# Designing a minibinder against a bacterial DUF4268 domain-containing protein

Target sequence: MKDYAKVVIEKKGLSSLQESINIGKQVMEQKLAAYKKKIEKFEQARGMDTKTFTMLFNKGELGDNKEWIEWDHVANVANLLNRKIHDLENLKYEY

Starting binder: GLTVDELIELLEDAEEGEFVAAIEEALEYLGEIRGYFTRAEFLRFEFIKEEVEEKGDSADPDDLEAFIENTIEILKDYRRKQQ

Predicted structure:
Amino acid sequence: MKDYAKVVIEKKGLSSLQESINIGKQVMEQKLAAYKKKIEKFEQARGMDTKTFTMLFNKGELGDNKEWIEWDHVANVANLLNRKIHDLENLKYEY
Amino acid sequence: GLTVDELIELLEDAEEGEFVAAIEEALEYLGEIRGYFTRAEFLRFEFIKEEVEEKGDSADPDDLEAFIENTIEILKDYRRKQQ
Repeated sequence: MKDYAKVVIEKKGLSSLQESINIGKQVMEQKLAAYKKKIEKFEQARGMDTKTFTMLFNKGELGDNKEWIEWDHVANVANLLNRKIHDLENLKYEY
Repeated sequence: GLTVDELIELLEDAEEGEFVAAIEEALEYLGEIRGYFTRAEFLRFEFIKEEVEEKGDSADPDDLEAFIENTIEILKDYRRKQQ
């Protein structure tokens, strides 16, 4: 069962809240798209998808190259942004 | 210092303006349990330490939050293994 929080707002403020959430989601989507482009460049440079990279990095099978650390970091931030966007898409409005 | 439970709660409750301070507390604690970490985890700790030292409050909050989230997972795994 999902764990929900509830927010109470006056009805006249609801449209402003919804627009603010939509703007925030759009900003996150734009940032995620930029991070996905960085990920594509890492993948092309090494001929390896990020899932495989992450598995090898976590096992310690890659060297200490700063590019590996940057790739891992960018992948983690992209995952965070995906979850934030998903959480906003799952908002439920009750009137 | 903080217990592991107190540190996890501090990290879970941190708001954006508190991320740098929360990371600094976490890095101090992680230094005390250094032998627990994988190589990948150590590299992530060194990366964020450098980011915080270089940028301070100018660091991208998404960068800091991603580290905090990963650190919470590491600390919860550490706590579970100590029980």

All structures and binding effects described here are computed predictions, not measurements.

## Helix 3 and the neighboring loop

What does Ala40→Phe/Glu69→Lys do to the starting binder, our initial reference? Ala40, in helix 3, rests on the target's Phe57 and Asn58, while Glu69, in helix 4, forms a salt bridge with its Arg83. Predicted affinity falls. Phe40 reaches target Phe57, Gly60, Gly63 and Asp64, and Lys69 lies against Leu80. Binder Arg39 and Leu43 each lose a contact, so the bulky ring may displace its neighbors.

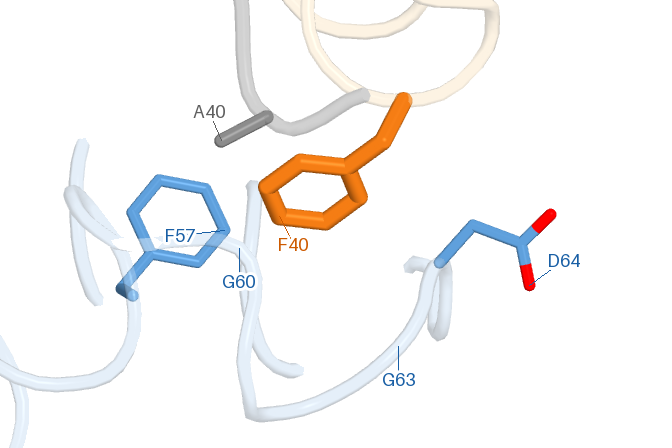
Ala40→Phe near target Phe57 and Asp64, with the old binder laid onto the new pose, the old side chain gray, the new one orange and target residues blue. Only one of the repeated predictions is pictured each time, with dashes for its possible hydrogen bonds; the text follows the consensus of the predictions, so the two can differ.

How does Phe47→Gln/Asp60→Gly fare? Binder Phe47 packs against the target's Ile69 and His73, and Asp60, in the loop, pairs with its Lys31. The predicted effect is strongly negative. No reliable pose emerges, perhaps because an aromatic surface and a charge pair disappear together.

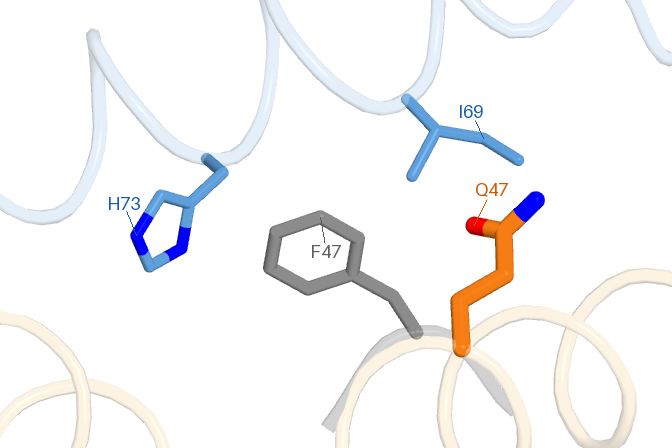
Phe47→Gln near target Ile69 and His73, with the mutant laid onto the reference pose.

What about Asp60→Tyr/Asp63→Thr? This again replaces the partner of target Lys31, along with a helix 4 residue that touches and hydrogen-bonds to target His73. Predicted affinity drops. Thr63 keeps both interactions, but Tyr60 finds no stable partner and binder Asp62 loses its bridge to Lys84. Weaker pairing with the target's lysines is a likely cause.

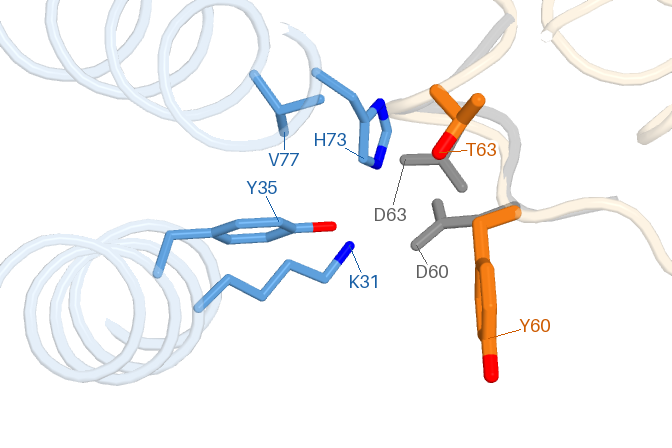
Asp60→Tyr/Asp63→Thr among target Lys31, Tyr35, His73 and Val77.

What follows from Phe47→Val/Asp63→Asn? Both original residues contact the target's His73, and Phe47 also covers its Ile69. The predicted effect is negative. Asn63 holds His73 and adds a hydrogen bond to Tyr35, but Val47 only grazes Ile69. Valine is probably too short to replace the ring.

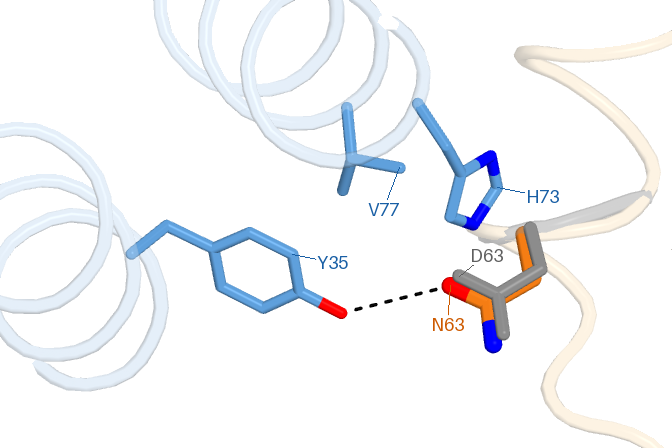
Asp63→Asn beside target Tyr35, His73 and Val77.

## Helix 4 and the surrounding contacts

How does the binder respond to Asp60→Leu/Glu65→Arg? Asp60 pairs with target Lys31, while Glu65 pairs with Lys84 and leans on Leu80. Predicted affinity falls sharply, and the mutant cannot be placed with confidence. Removing two acids and adding a positive charge plausibly suits this lysine-rich surface poorly.

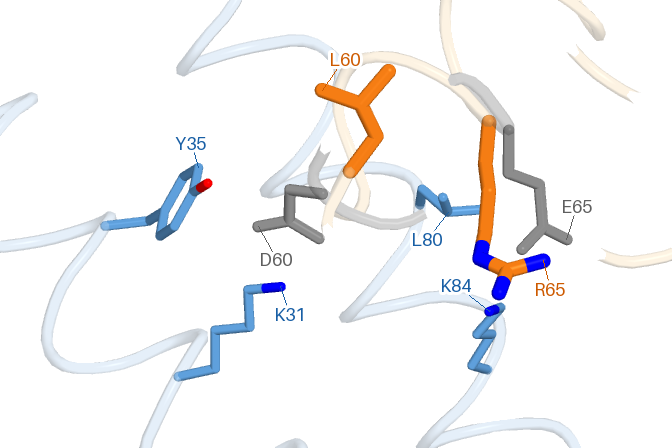
Asp60→Leu/Glu65→Arg near target Lys31, Leu80 and Lys84, with the mutant laid onto the reference pose.

What happens with Ala66→Val/Glu69→Thr? Binder Ala66 touches only the target's Val77, and Glu69 bridges to its Arg83. Predicted affinity rises sharply, and this mutant becomes the reference. Val66 spans target Asn76, Val77 and Leu80, while Thr69 hardly reaches Arg83. Fuller nonpolar packing probably outweighs the lost salt bridge, although the two changes are not tested separately.

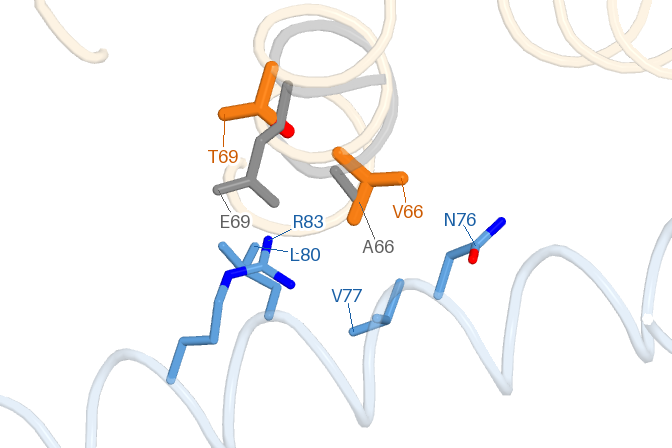
Ala66→Val/Glu69→Thr facing target Asn76, Val77, Leu80 and Arg83.

Where does Leu43→Tyr/Asp62→Val lead? In the reference, Leu43 of helix 3 meets target Phe57, Asp64 and Ile69, and Asp62 of helix 4 bridges to Lys31 and Lys84. The predicted effect is positive, so both changes are carried forward. Tyr43 stays on Phe57 and hydrogen-bonds to Asp64, Val62 settles against Val77, and binder Asp63 gains a hydrogen bond to Tyr35. Together these may more than repay the two lost bridges.

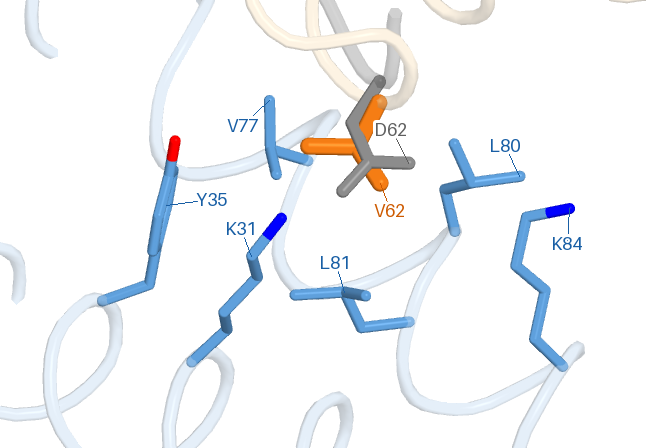
Asp62→Val among target Lys31, Val77, Leu80 and Lys84.

What comes of Asp63→Val/Val66→Leu? Binder Asp63 now hydrogen-bonds to the target's Tyr35 and His73, and Val66 fits against His73, Asn76, Val77 and Leu80. Predicted affinity falls steeply. Val63 still touches His73 but cannot make those hydrogen bonds, and Leu66 loses His73. Binder Arg39 and Tyr43 also lose their polar links to target Asp64, suggesting that the disturbance spreads across the interface.

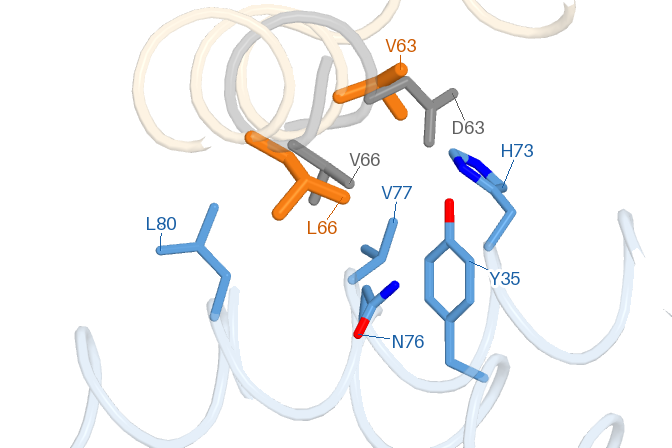
Asp63→Val/Val66→Leu beside target Tyr35, His73, Asn76, Val77 and Leu80.

How does Asp60→Trp/Val66→Phe compare with the reference? It replaces the acid paired with target Lys31 and the valine set between His73 and Leu80. The predicted effect is large and negative. Trp60 lies against Lys31 and Leu81, but Phe66 retains only Asn76, and the same polar links to target Asp64 disappear. The ring at binder position 66 may be too large for the space that valine fills.

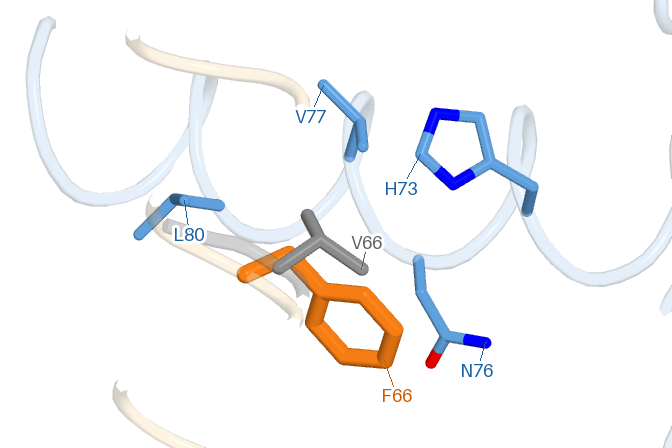
Val66→Phe near target His73, Asn76, Val77 and Leu80.

## Around the target's Phe57 and Asp64

What does Arg39→Lys/Tyr43→Trp do? Binder Arg39 bridges to target Asp64 and rests on Gly60, hydrogen-bonding to its backbone; Tyr43 contacts Phe57 and Asp64. Predicted affinity is essentially unchanged, and the reference stays. Lys39 preserves the bridge and bonds to the backbone of target Leu62 instead, while Trp43 packs against Asp64 and Ile69. Keeping a long, positive side chain beside a large aromatic probably makes this an even exchange.

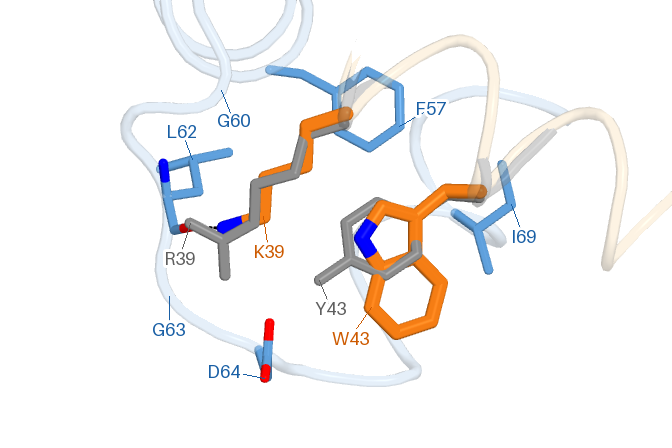
Arg39→Lys/Tyr43→Trp near target Phe57, Gly60, Leu62, Asp64 and Ile69.

And Arg39→Ile/Tyr43→Trp, which replaces the same two partners of target Asp64? Here predicted affinity falls. Trp43 spreads over target Phe57, Gly60, Gly63, Asp64 and Ile69, but Ile39 merely brushes Gly60. This mutant differs from the previous one only at position 39, so lysine suits that site better than isoleucine, probably because it pairs with Asp64.

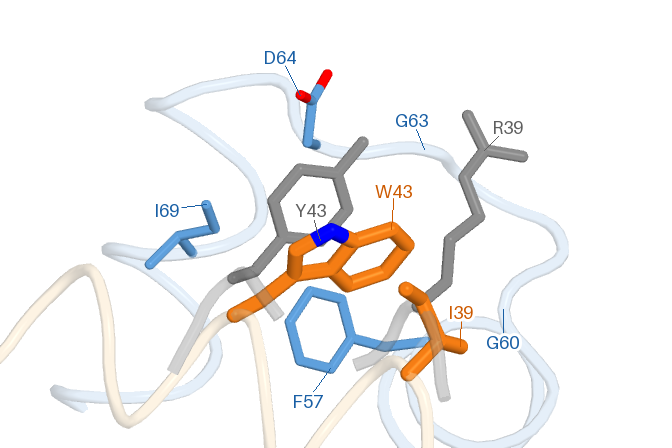
Arg39→Ile/Tyr43→Trp near target Phe57, Gly60, Gly63, Asp64 and Ile69.

What results from Tyr43→Ile/Val62→Asp? Binder Tyr43 touches the target's Phe57 and hydrogen-bonds to its Asp64, while Val62 sits on its Val77. Predicted affinity rises, making this the new reference. Ile43 packs against Phe57 and Ile69, and Asp62 regains both lysine bridges and touches Leu80. The sequence now differs from the Ala66→Val/Glu69→Thr mutant only at position 43, so the two successive gains favor isoleucine over leucine there. The contacts alone do not explain that preference.

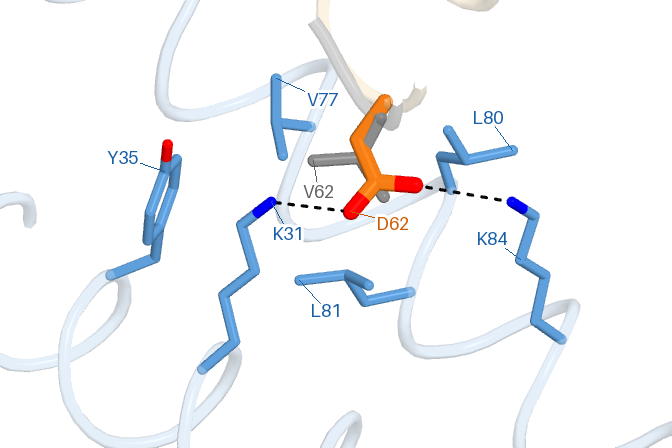
Val62→Asp among target Lys31, Val77, Leu80 and Lys84.

## Across both binder helices

How does Arg39→Asn/Glu65→Ile turn out? Binder Arg39 touches target Gly60 and pairs with Asp64; Glu65 touches Leu80 and pairs with Lys84. Predicted affinity drops a long way. Asn39 scarcely reaches Asp64, Ile65 keeps only Leu80, and binder Ala40 and Ile43 slip off Phe57. Losing a salt bridge on each helix probably loosens the whole arrangement.

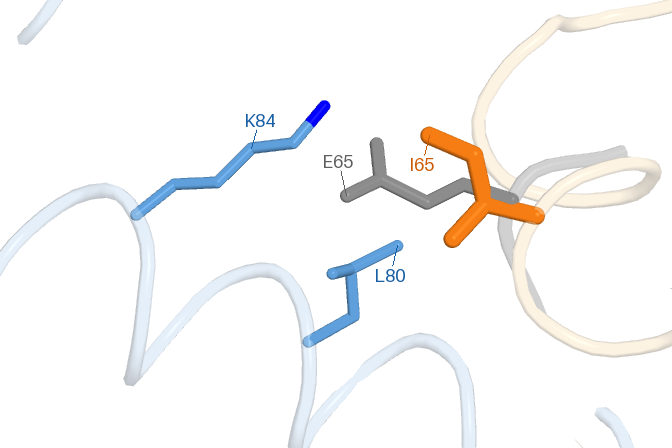
Glu65→Ile beside target Leu80 and Lys84.

What is the effect of Ile43→Arg/Val66→Ala? Binder Ile43 covers the target's Phe57 and Ile69, and Val66 covers its His73, Asn76, Val77 and Leu80. The predicted effect is strongly negative. Arg43 gains a salt bridge to Asp64 but leaves Phe57, and Ala66 keeps just Asn76 and Val77. The extra charge pair apparently cannot make up for thinner packing at both sites.

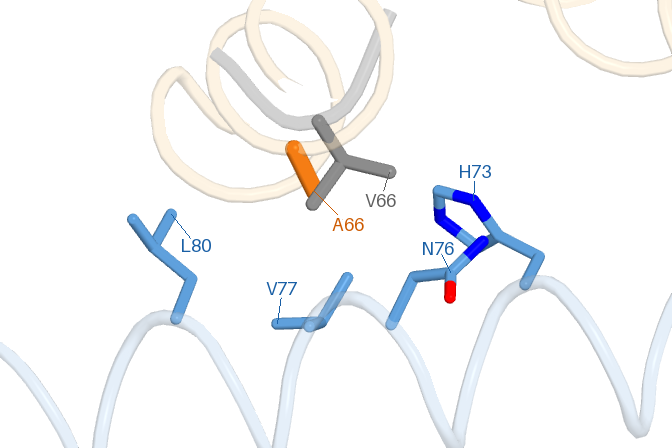
Val66→Ala facing target His73, Asn76, Val77 and Leu80.

What about Glu41→Asn/Phe47→Tyr? Binder Glu41, in helix 3, has no lasting contact with the target, while Phe47 lies against its Ile69 and His73. Predicted affinity holds about level, and the reference is kept. Asn41 also lacks a partner, and Tyr47 makes the same contacts as phenylalanine. The ring seems to be what matters, with room for an added hydroxyl.

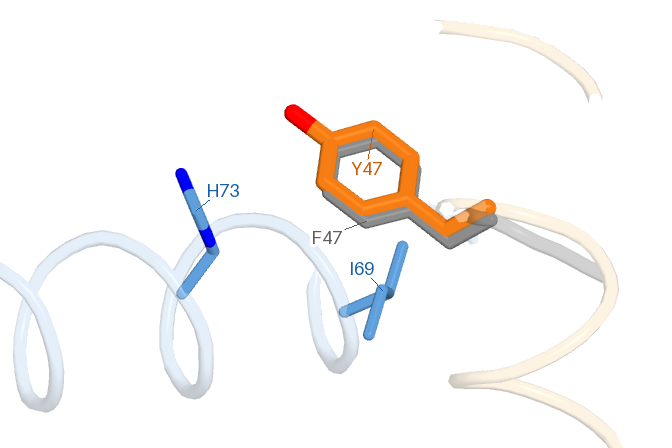
Phe47→Tyr against target Ile69 and His73.

How does Arg44→Tyr/Phe67→Leu fare? Binder Arg44 packs against target Phe57, hydrogen-bonds to Asn58 and bridges to Asp72, while Phe67 touches His73. Predicted affinity falls markedly. Leu67 still meets His73, and Tyr44 touches target Ile69 and hydrogen-bonds to Asp72, but it leaves Phe57 and Asn58, as does binder Ala40. Tyrosine probably cannot match arginine's combination of reach and charge, though the smaller Leu67 may contribute.

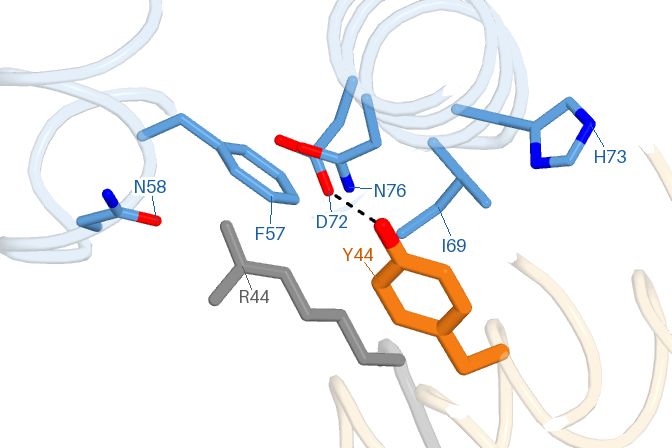
Arg44→Tyr among target Phe57, Asn58, Ile69 and Asp72.

## The interface as a whole

The best design carries Leu43→Ile/Ala66→Val/Glu69→Thr relative to the start. Its predicted affinity is much higher, and its interface is modelled with confidence.

Final binder: GLTVDELIELLEDAEEGEFVAAIEEALEYLGEIRGYFTRAEFIRFEFIKEEVEEKGDSADPDDLEVFITNTIEILKDYRRKQQ

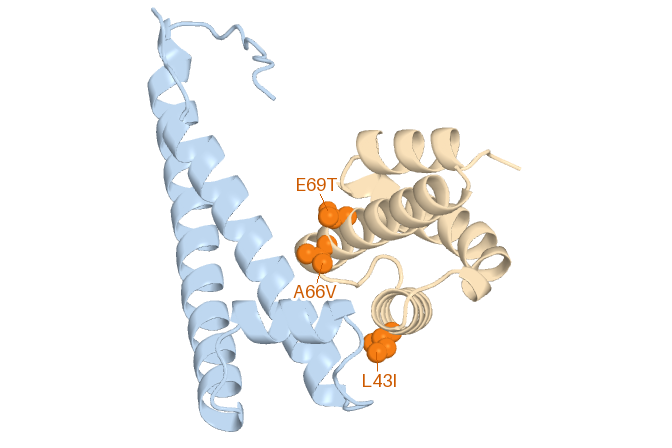
The whole final complex, with the target pale blue, the binder pale orange and the side chains that differ from the start as orange spheres.

The predictions favor closely fitted nonpolar side chains supported by complementary charges, though most evidence comes from paired changes. On binder helix 3, they favor a small residue at 40, isoleucine at 43 against target Phe57 and Ile69, and phenylalanine or tyrosine at 47 against Ile69 and His73. Position 39 suits arginine or lysine, facing target Asp64, and position 44 suits arginine, facing Asn58 and Asp72.

On helix 4, the preferred design places valine at 66 against target His73, Asn76, Val77 and Leu80, with Asp63 and Phe67 also meeting His73. Acids at binder positions 60, 62 and 65 pair with the target's Lys31 and Lys84. Not every salt bridge is needed: position 69 accepts threonine, and 62 tolerates valine alongside Tyr43.

The predictions argue against residues larger or smaller than valine at 66, a bulky ring at 40, and losing the ring at 47. They also disfavor removing the positive charges at 39 and 44 or replacing the aspartates at 60 and 63 and the glutamate at 65.